Biochemist: A histidine juts from a helix in the middle of this site, on a KTSC domain-containing protein from Actinomycetes. The binder is an antibody Fv.

The target: MNMTPVTSDNVRAVGYDHGTQVLRVTFRSGGTYDYYNVPVHLFEVMLLPHPWRRVGRQIKAHRYSRVAA

The starting design: VH: QVQLVQSGAEVKKPGASVKVSCKASGYTFTDYSINWVRQAPRQGLEWMGMIIPKINFIRYAQKFKDRVTMTRDTSTSTVYMELSSLRSEDTAVYYCARFNLLTDDNYGLAYWGQGTLVTVSS VL: DIVMTQTPLSLSVTPGQPASISCRSSESLVYPGLGSLLYWYLHKPGQPPQLLIYLVSNRYSGVPDRFSGSGSGTDFTLKISRVEAEDVGVYYCMQTLKLPMTFGGGTKVEIK

This is the structural model for those sequences.
């Protein structure tokens, strides 16, 4: 999964796999998380500046898992 | 104000290709996807695919994936849709539309180009 | 793909009378925190599609209050409380939950 850096105080980078609808988020505080069943248009918003303020609440409502290093 | 301005109408023969442009203004071009939707005469609306210009993220509807190519030129704030191996059933009005979800407003496809008529006739 | 089924295919309405259009999706359109990702458009000849209703029930800017949307999950309705001549055209529902984005087959509204 290709990871794209974003301008954010909270998020370092994001990636998306359309085939599985998985959003991967790497946080600046550490940790990388996969969020399941995420519509592609939320990935589109995550590429905007300060995306966690925009859609963090919506993203956190998804099932997720921590990605092993 | 958000504007999407498309290239003019085209007449093509079966087997040819067409390339339609969509020039965006009034917003940060790379921040939003552009989606292509067409309507054939007396038919419904049909989504063809999308591009996120910032990272060149492209997805096509399965029906078109072997014949459609979407590209962008960030220096001119323009996206292109090229459809190859044209058939008479590809005669349609082709629209570009900007998607807007989860910014300030969740409008979906609220901003549309004026449409480009492509006529495929033998 | 999510199949969107609209009924009826056409309506012929006396001016000033109500109209009701149904849209059903093959899968739930619910997205947590936003509700159902369902939109209504009016397509008039010679114009691009015009957004009427976003997220099931919210009227887009400039849309008259005689238009209302309702529903959830898989069943949605667009109502026009009093049809006017300017309402003539083809109405479409659309989902944005999954790609491909899909539209209903359309409902043609005419004045009788």
């Amino acid at each position: 999964m290709n990871m794209t850096p974003v301008t954010s105080d909270n998020v370092r980078a994001v990636g998306y796999d359309h085939g599985t609808q998985v959003l991967r988020v790497t946080f600046r505080s550490g940790g990388t998380y996969d969020y399941y069943n995420v519509p592609v248009h939320l990935f589109e918003v995550m590429l905007l500046p300060h995306p966690w303020r925009r859609v963090g609440r919506q993203i956190k409502a998804h099932r997720y898992s921590r990605v092993a290093a | 104000q958000v504007q999407l301005v498309q290239s003019g109408a085209e007449v093509k023969k079966p087997g040819a290709s067409v390339k339609v442009s969509c020039k965006a203004s009034g917003y940060t071009f790379t921040d939003y996807s552009i989606n292509w939707v067409r309507q054939a005469p007396r038919q419904g609306l049909e989504w063809m695919g999308m591009i996120i210009p910032k990272i060149n993220f492209i997805r096509y509807a399965q029906k078109f994936k072997d014949r459609v190519t979407m590209t962008r030129d960030t220096s001119t704030s323009t996206v292109y849709m090229e459809l190859s191996s044209l058939r008479s059933e590809d005669t349609a009005v082709y629209y570009c539309a900007r998607f807007n979800l989860l910014t300030d407003d969740n409008y979906g496809l609220a901003y549309w180009g004026q449409g480009t008529l492509v006529t495929v006739s033998s | 793909d999510i199949v969107m089924t609209q009924t009826p295919l056409s309506l012929s309405v006396t001016p000033g009378q109500p109209a009701s259009i149904s849209c059903r999706s093959s899968e739930s359109l619910v997205y947590p925190g936003l509700g159902s990702l369902l939109y209504w458009y009016l397509h008039k000849p010679g114009q691009p599609p015009q957004l009427l209703i976003y997220l099931v029930s919210n009227r887009y800017s400039g849309v008259p209050d005689r238009f209302s949307g309702s529903g959830s999950g898989t069943d949605f309705t667009l109502k026009i409380s009093r049809v006017e001549a300017e309402d003539v055209g083809v109405y479409y529902c659309m989902q944005t939950l999954k790609l491909p984005m899909t539209f209903g087959g359309g409902t043609k509204v005419e004045i009788k």

Structural biologist: Every structure and binding outcome we discuss is a computed prediction, not a measurement. Numbering is sequential along each chain; H: and L: mark the binder's heavy and light chains, and target residues have no prefix.

Biochemist: Begin with I to Q at position H:52, F to R at H:57 and Y to F at L:31.

Structural biologist: That design is far inferior by the score, so the start remains the incumbent. In CDR-H2, H:I52 and H:F57 together cover Y16, V40, F43, E44 and L47, while L:Y31 in CDR-L1 hydrogen-bonds to H62. The mutant has no reliable pose. Polar side chains probably suit that largely hydrophobic patch poorly, but the mutations cannot be judged separately.

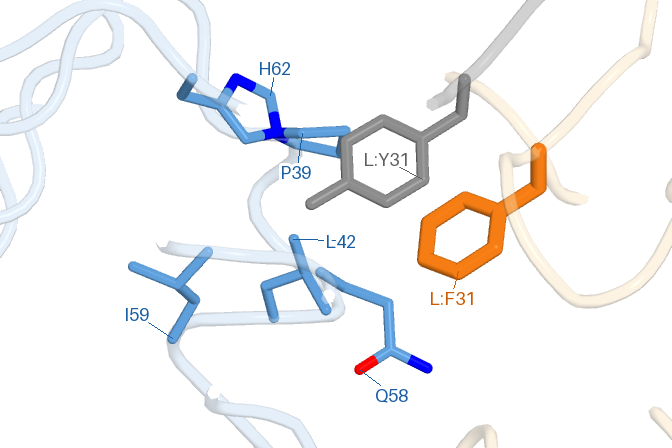
Y to F at L:31 near P39, L42 and H62, with the old side chain gray, the new orange and target residues blue. The close-ups each come from a single predicted structure, whose polar contacts are dashed; the discussion ignores those that don't recur across predictions.

Biochemist: What about S to N at position H:33 with I to Y at H:55?

Structural biologist: By the score, it is far inferior. H:S33 in CDR-H1 hydrogen-bonds to the helical E44, and H:I55 in CDR-H2 lies against T4, F43 and L47. Both replacements are larger and might crowd the interface, though their placement is too uncertain to tell.

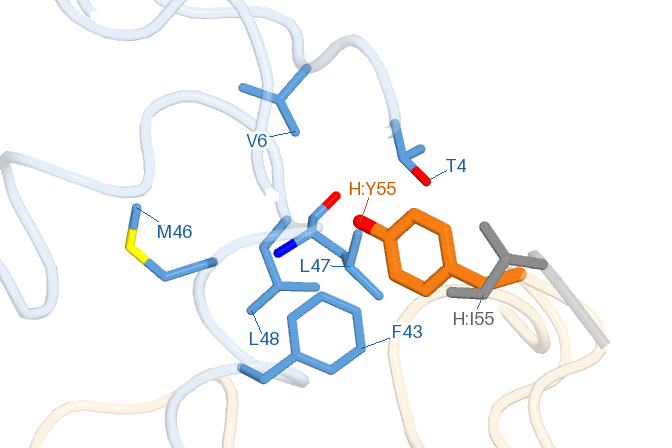
I to Y at H:55, overlaid on the incumbent's pose near T4, F43 and L47.

Biochemist: And F to H at position H:99, T to W at H:103 and Y to R at L:31?

Structural biologist: Again far inferior. In the incumbent's CDR-H3, H:F99 rests on H41, that central histidine, and H:T103 grazes L48 and R54. L:Y31 meets P39, L42, Q58 and H62. No dependable complex emerges to show which change does the harm.

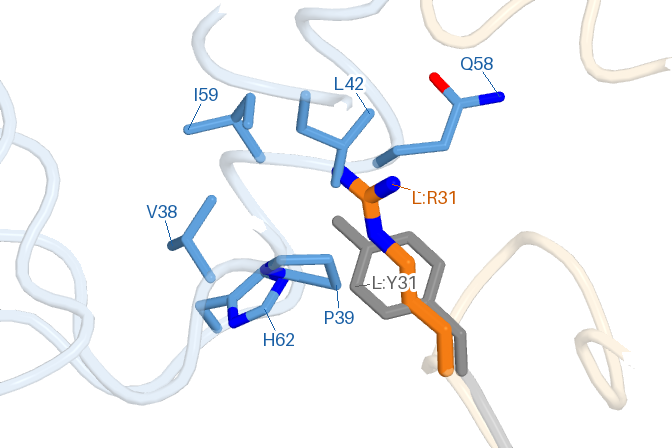
Y to R at L:31, overlaid on the incumbent's pose near P39, Q58 and H62.

Biochemist: How does S to H at position H:33 fare alone?

Structural biologist: It is inferior by a wide margin, with no trustworthy pose. Serine's small hydroxyl reaches E44, and I infer that an imidazole ring cannot make that hydrogen bond in the same space.

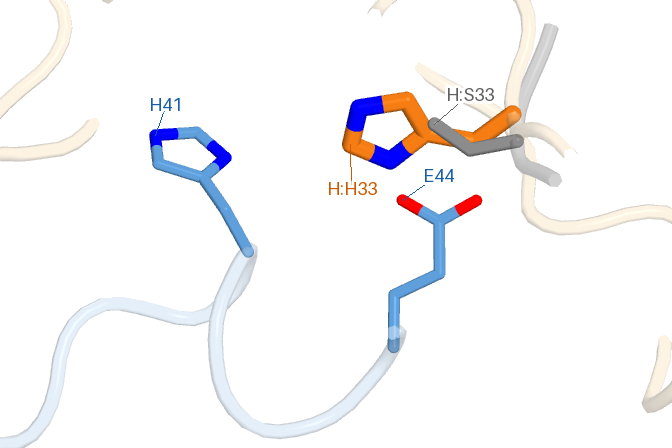
S to H at H:33, beside H41 and E44.

Biochemist: Take D to M at position H:31, S to N at H:33 and R to H at H:59.

Structural biologist: The score puts that far below the incumbent. H:D31 in CDR-H1 contacts L48, and H:R59 in CDR-H2 contacts H18, both on target loops. The new contacts cannot be assigned, but losing the serine that bonds to E44 is a plausible cause.

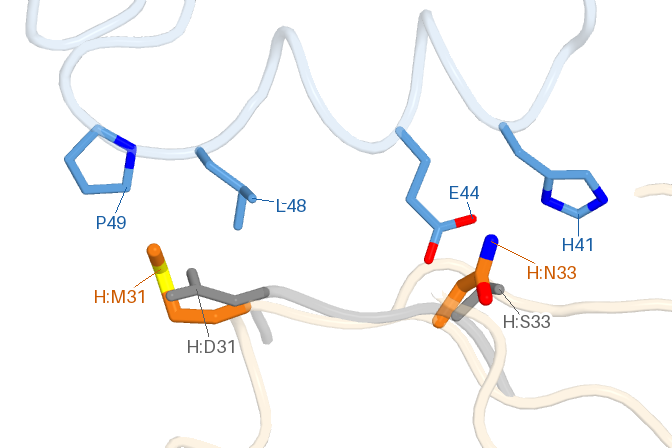
D to M at H:31 and S to N at H:33, overlaid on the incumbent's pose near E44 and L48.

Biochemist: What does F to W at position H:99 do?

Structural biologist: It comes out about level, and the incumbent stays. Tryptophan lies against H41 as phenylalanine does. Nearby, H:L101 shifts from H41 to E44 and V45, and L:L37 picks up P39. A larger aromatic ring seems tolerated, without any clear benefit.

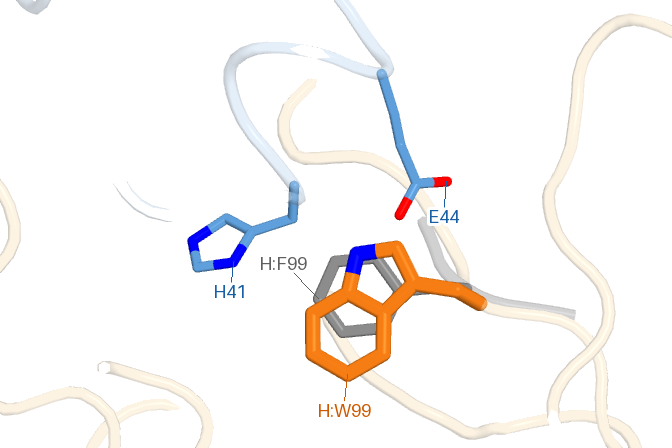
F to W at H:99, beside H41 and E44.

Biochemist: Consider S to Q at position H:33, N to F at H:35 and P to I at L:32.

Structural biologist: Far inferior by the score, and it cannot be placed with confidence. Neither H:N35 in CDR-H1 nor L:P32 in CDR-L1 touches the target steadily in the incumbent. Suspicion falls on disturbing the E44 hydrogen bond, although the other mutations could distort the loops.

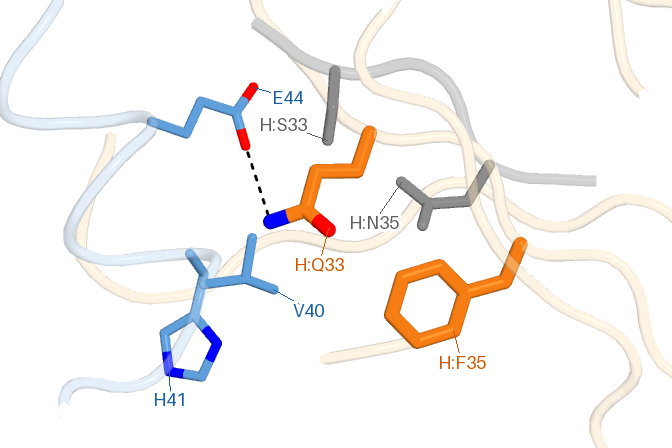
S to Q at H:33 and N to F at H:35, near V40, H41 and E44.

Biochemist: And D to Y at position H:31 with L to Y at H:101?

Structural biologist: Roughly a tie, so neither is kept. H:Y31 still contacts L48. In CDR-H3, H:Y101 leaves H41 for E44, V45 and L48, while H:T103 gains V55. Touching more of the target does not necessarily improve a design.

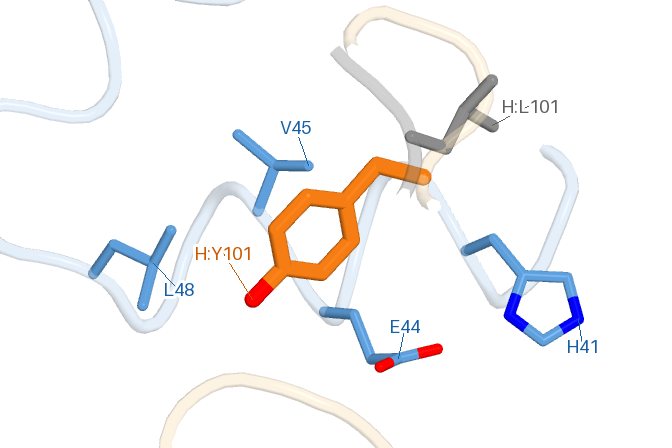
L to Y at H:101, among H41, E44, V45 and L48.

Biochemist: What of F to G at position H:99 with N to E at H:106?

Structural biologist: That pair is far inferior and yields no credible pose. Glycine removes the ring that meets H41, whereas H:N106, also in CDR-H3, has no stable contact to lose. The missing ring is my likelier explanation, though the added charge may matter.

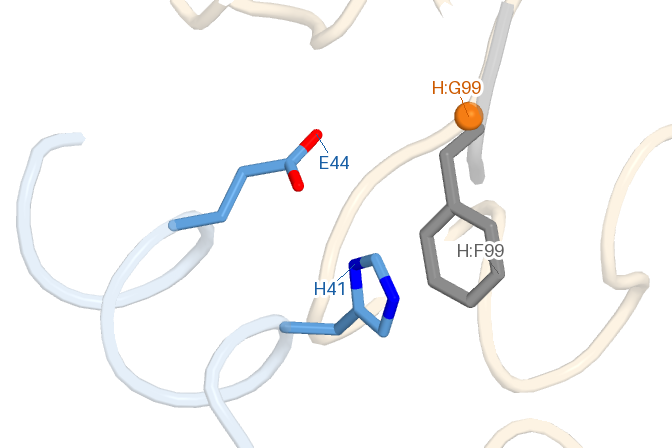
F to G at H:99, overlaid on the incumbent's pose beside H41 and E44.

Biochemist: Now R to F at position H:59, L to Q at H:101 and L to Y at H:102.

Structural biologist: The score is essentially unchanged, and the incumbent holds. H:F59 keeps H18, H:Q101 trades H41 for V45, and H:Y102 keeps L42 but loses V55. Elsewhere, H18 exchanges L:L99 for H:F57, and L:K98 reaches Q21. Gains and losses may cancel.

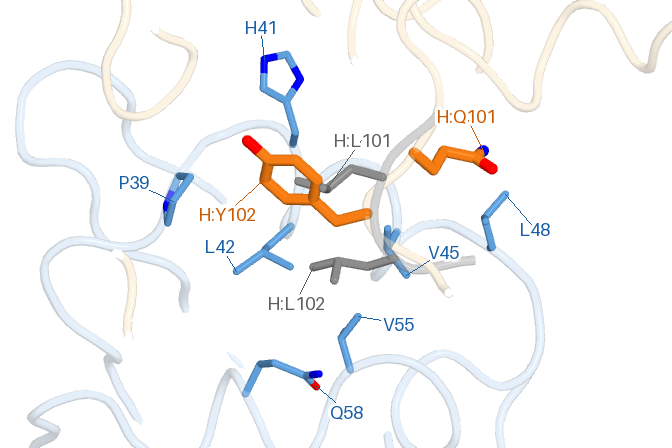
L to Y at H:102 and L to Q at H:101, near H41, L42, V45 and V55.

Biochemist: How about I to M at position H:52?

Structural biologist: It is superior by the score and becomes the incumbent. Isoleucine contacts F43, E44 and L47; methionine keeps only F43 and E44, so the contacts alone don't explain the gain. Perhaps a flexible, unbranched hydrophobic chain settles more comfortably against the helix.

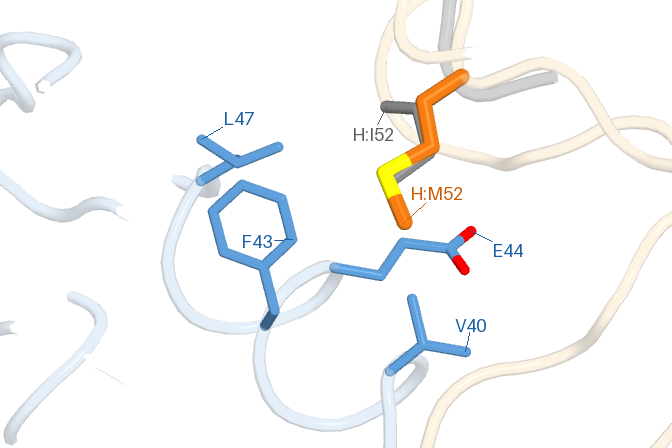
I to M at H:52, beside F43, E44 and L47.

Biochemist: On that background, F to Y at position H:57, F to S at H:99 and K to H at L:98?

Structural biologist: The result is far inferior. H:F57 spans Y16, H18, V40 and F43, but tyrosine retains just F43. H:S99 loses H41 and only brushes E44. H:L102 picks up H41, and L:H98 in CDR-L3 makes a new hydrogen bond to Q21, yet these apparently cannot replace the aromatic packing.

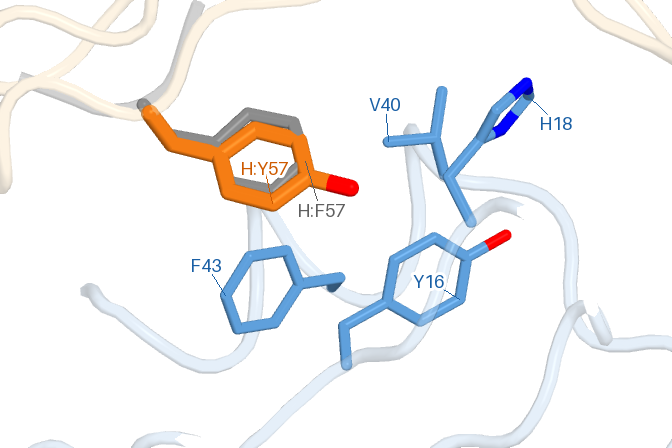
F to Y at H:57, near Y16, H18, V40 and F43.

Biochemist: Take D to F at position H:31, N to L at H:100 and Y to S at L:31.

Structural biologist: This design is superior, and all three mutations carry forward. H:F31 extends from L48 to P49, a nonpolar stretch that plausibly suits a ring better than a carboxylate. H:100 in CDR-H3 has no steady contact either way. L:S31 gives up L42 and the H62 hydrogen bond, merely skimming P39 and H62, but L:P32 now meets A61 and H62, and the H:T103 backbone bonds to Q58. Serine may let its loop approach more closely, though no single mutation can take the credit.

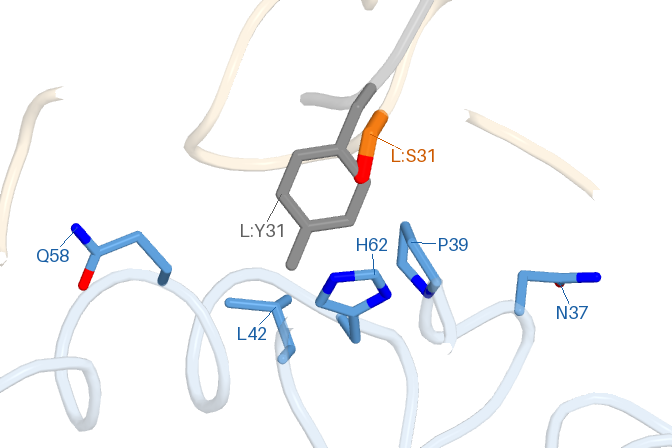
Y to S at L:31, near P39, L42 and H62.

Biochemist: What happens with F to S at position H:99 by itself?

Structural biologist: By the score it is far inferior, and no convincing pose remains. This isolates the position: a small polar side chain cannot stand in for phenylalanine, probably because H41 needs a broad surface to rest against.

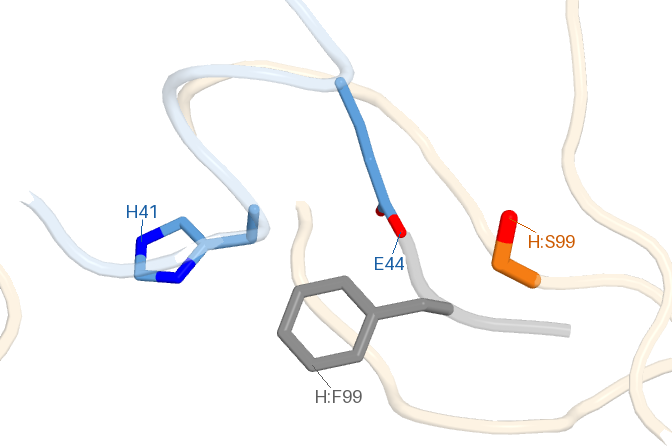
F to S at H:99, beside H41 and E44.

Biochemist: And L to N at position H:100 with M to Y at L:101?

Structural biologist: Superior by the score, making it the new incumbent. The restored H:N100 still lacks a steady contact. In CDR-L3, L:M101 touches H41, whereas tyrosine sits against V40. H:L101 moves from H41 to E44 and L48, and H:L102 gains Q58 as H:T103 loses its bond there. The ring may improve the fit around the helix, but the reversion could also contribute.

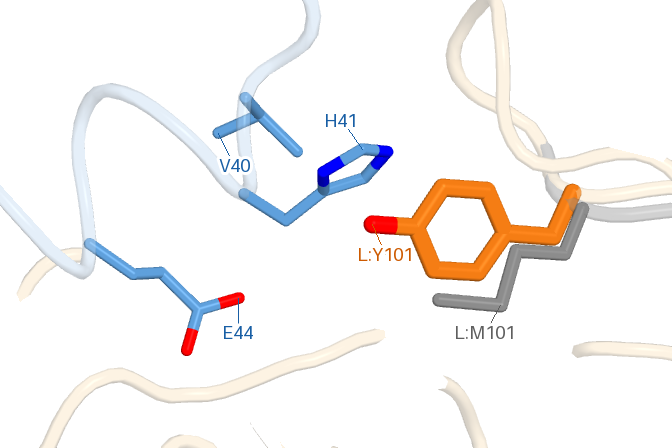
M to Y at L:101, near V40, H41 and E44.

Biochemist: Consider I to L at position H:55, T to N at H:103 and L to T at L:37.

Structural biologist: That one is inferior to the incumbent. H:L55 keeps F43 and L47 and adds T4, and H:N103 still meets R54. In CDR-L1, however, L:L37 covers P39 and H41, while threonine scarcely reaches H41. L:L34 also loses Q58, although L:S31 gains a hydrogen bond to H62. Thinner light-chain packing may be the cost.

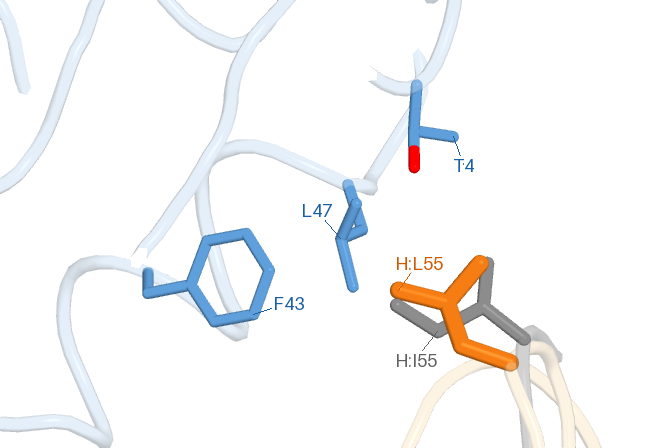
I to L at H:55, beside T4, F43 and L47.

Biochemist: What about F to G at position H:31 with P to K at L:32?

Structural biologist: It ranks inferior by the score. Glycine loses P49 and hardly touches L48, while L:K32 keeps proline's contacts with A61 and H62. That points toward the lost ring, though replacing proline could also loosen CDR-L1.

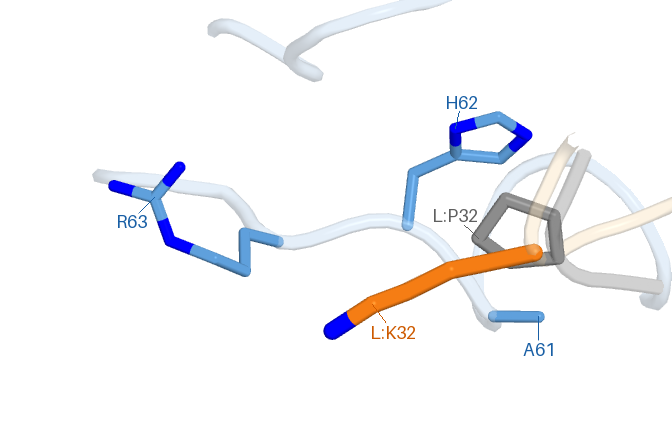
P to K at L:32, near A61, H62 and R63.

Biochemist: Which design stands best overall?

Structural biologist: The incumbent, which is far superior to the start by the score and has a confidently predicted interface. It carries D to F at H:31, I to M at H:52, Y to S at L:31 and M to Y at L:101.

Its sequence: VH: QVQLVQSGAEVKKPGASVKVSCKASGYTFTFYSINWVRQAPRQGLEWMGMIMPKINFIRYAQKFKDRVTMTRDTSTSTVYMELSSLRSEDTAVYYCARFNLLTDDNYGLAYWGQGTLVTVSS VL: DIVMTQTPLSLSVTPGQPASISCRSSESLVSPGLGSLLYWYLHKPGQPPQLLIYLVSNRYSGVPDRFSGSGSGTDFTLKISRVEAEDVGVYYCMQTLKLPYTFGGGTKVEIK

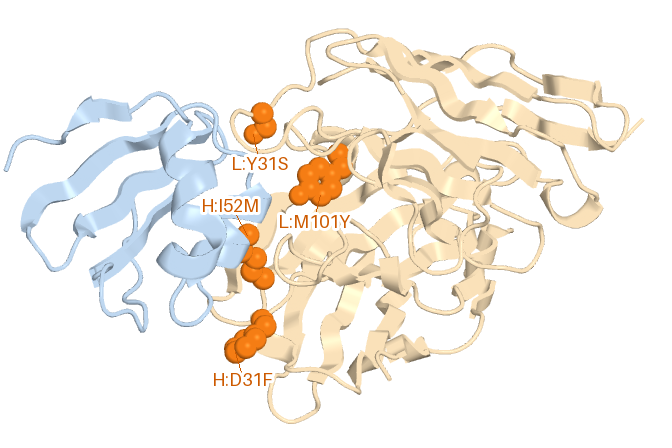
The whole final complex, target pale blue and binder pale orange, with side chains that differ from the start as orange spheres.

Biochemist: So what does this target want from a binder?

Structural biologist: The predictions favor a close fit around the helix bearing H41 and E44. The clearest requirements are a large aromatic at H:99, phenylalanine or tryptophan, against H41, and a small serine at H:33 bonding to E44. In the final model, H:Y107 and L:T96 also hydrogen-bond to H41.

Around that core, they favor hydrophobic side chains: H:M52, H:I55 and H:F57 over F43, H:F31 on L48 and P49, L:L37 on P39 and H41, and the ring of L:Y101 on V40. Of these, only methionine is supported by a lone mutation; the evidence for the others, and for serine at L:31, comes from combinations. H:59, H:101 and H:102 appear more forgiving.

For predicted binding, avoid enlarging H:33 or shrinking H:99, and be wary of polar replacements over F43. Extra contacts at the rim do not appear to make up for a disrupted core.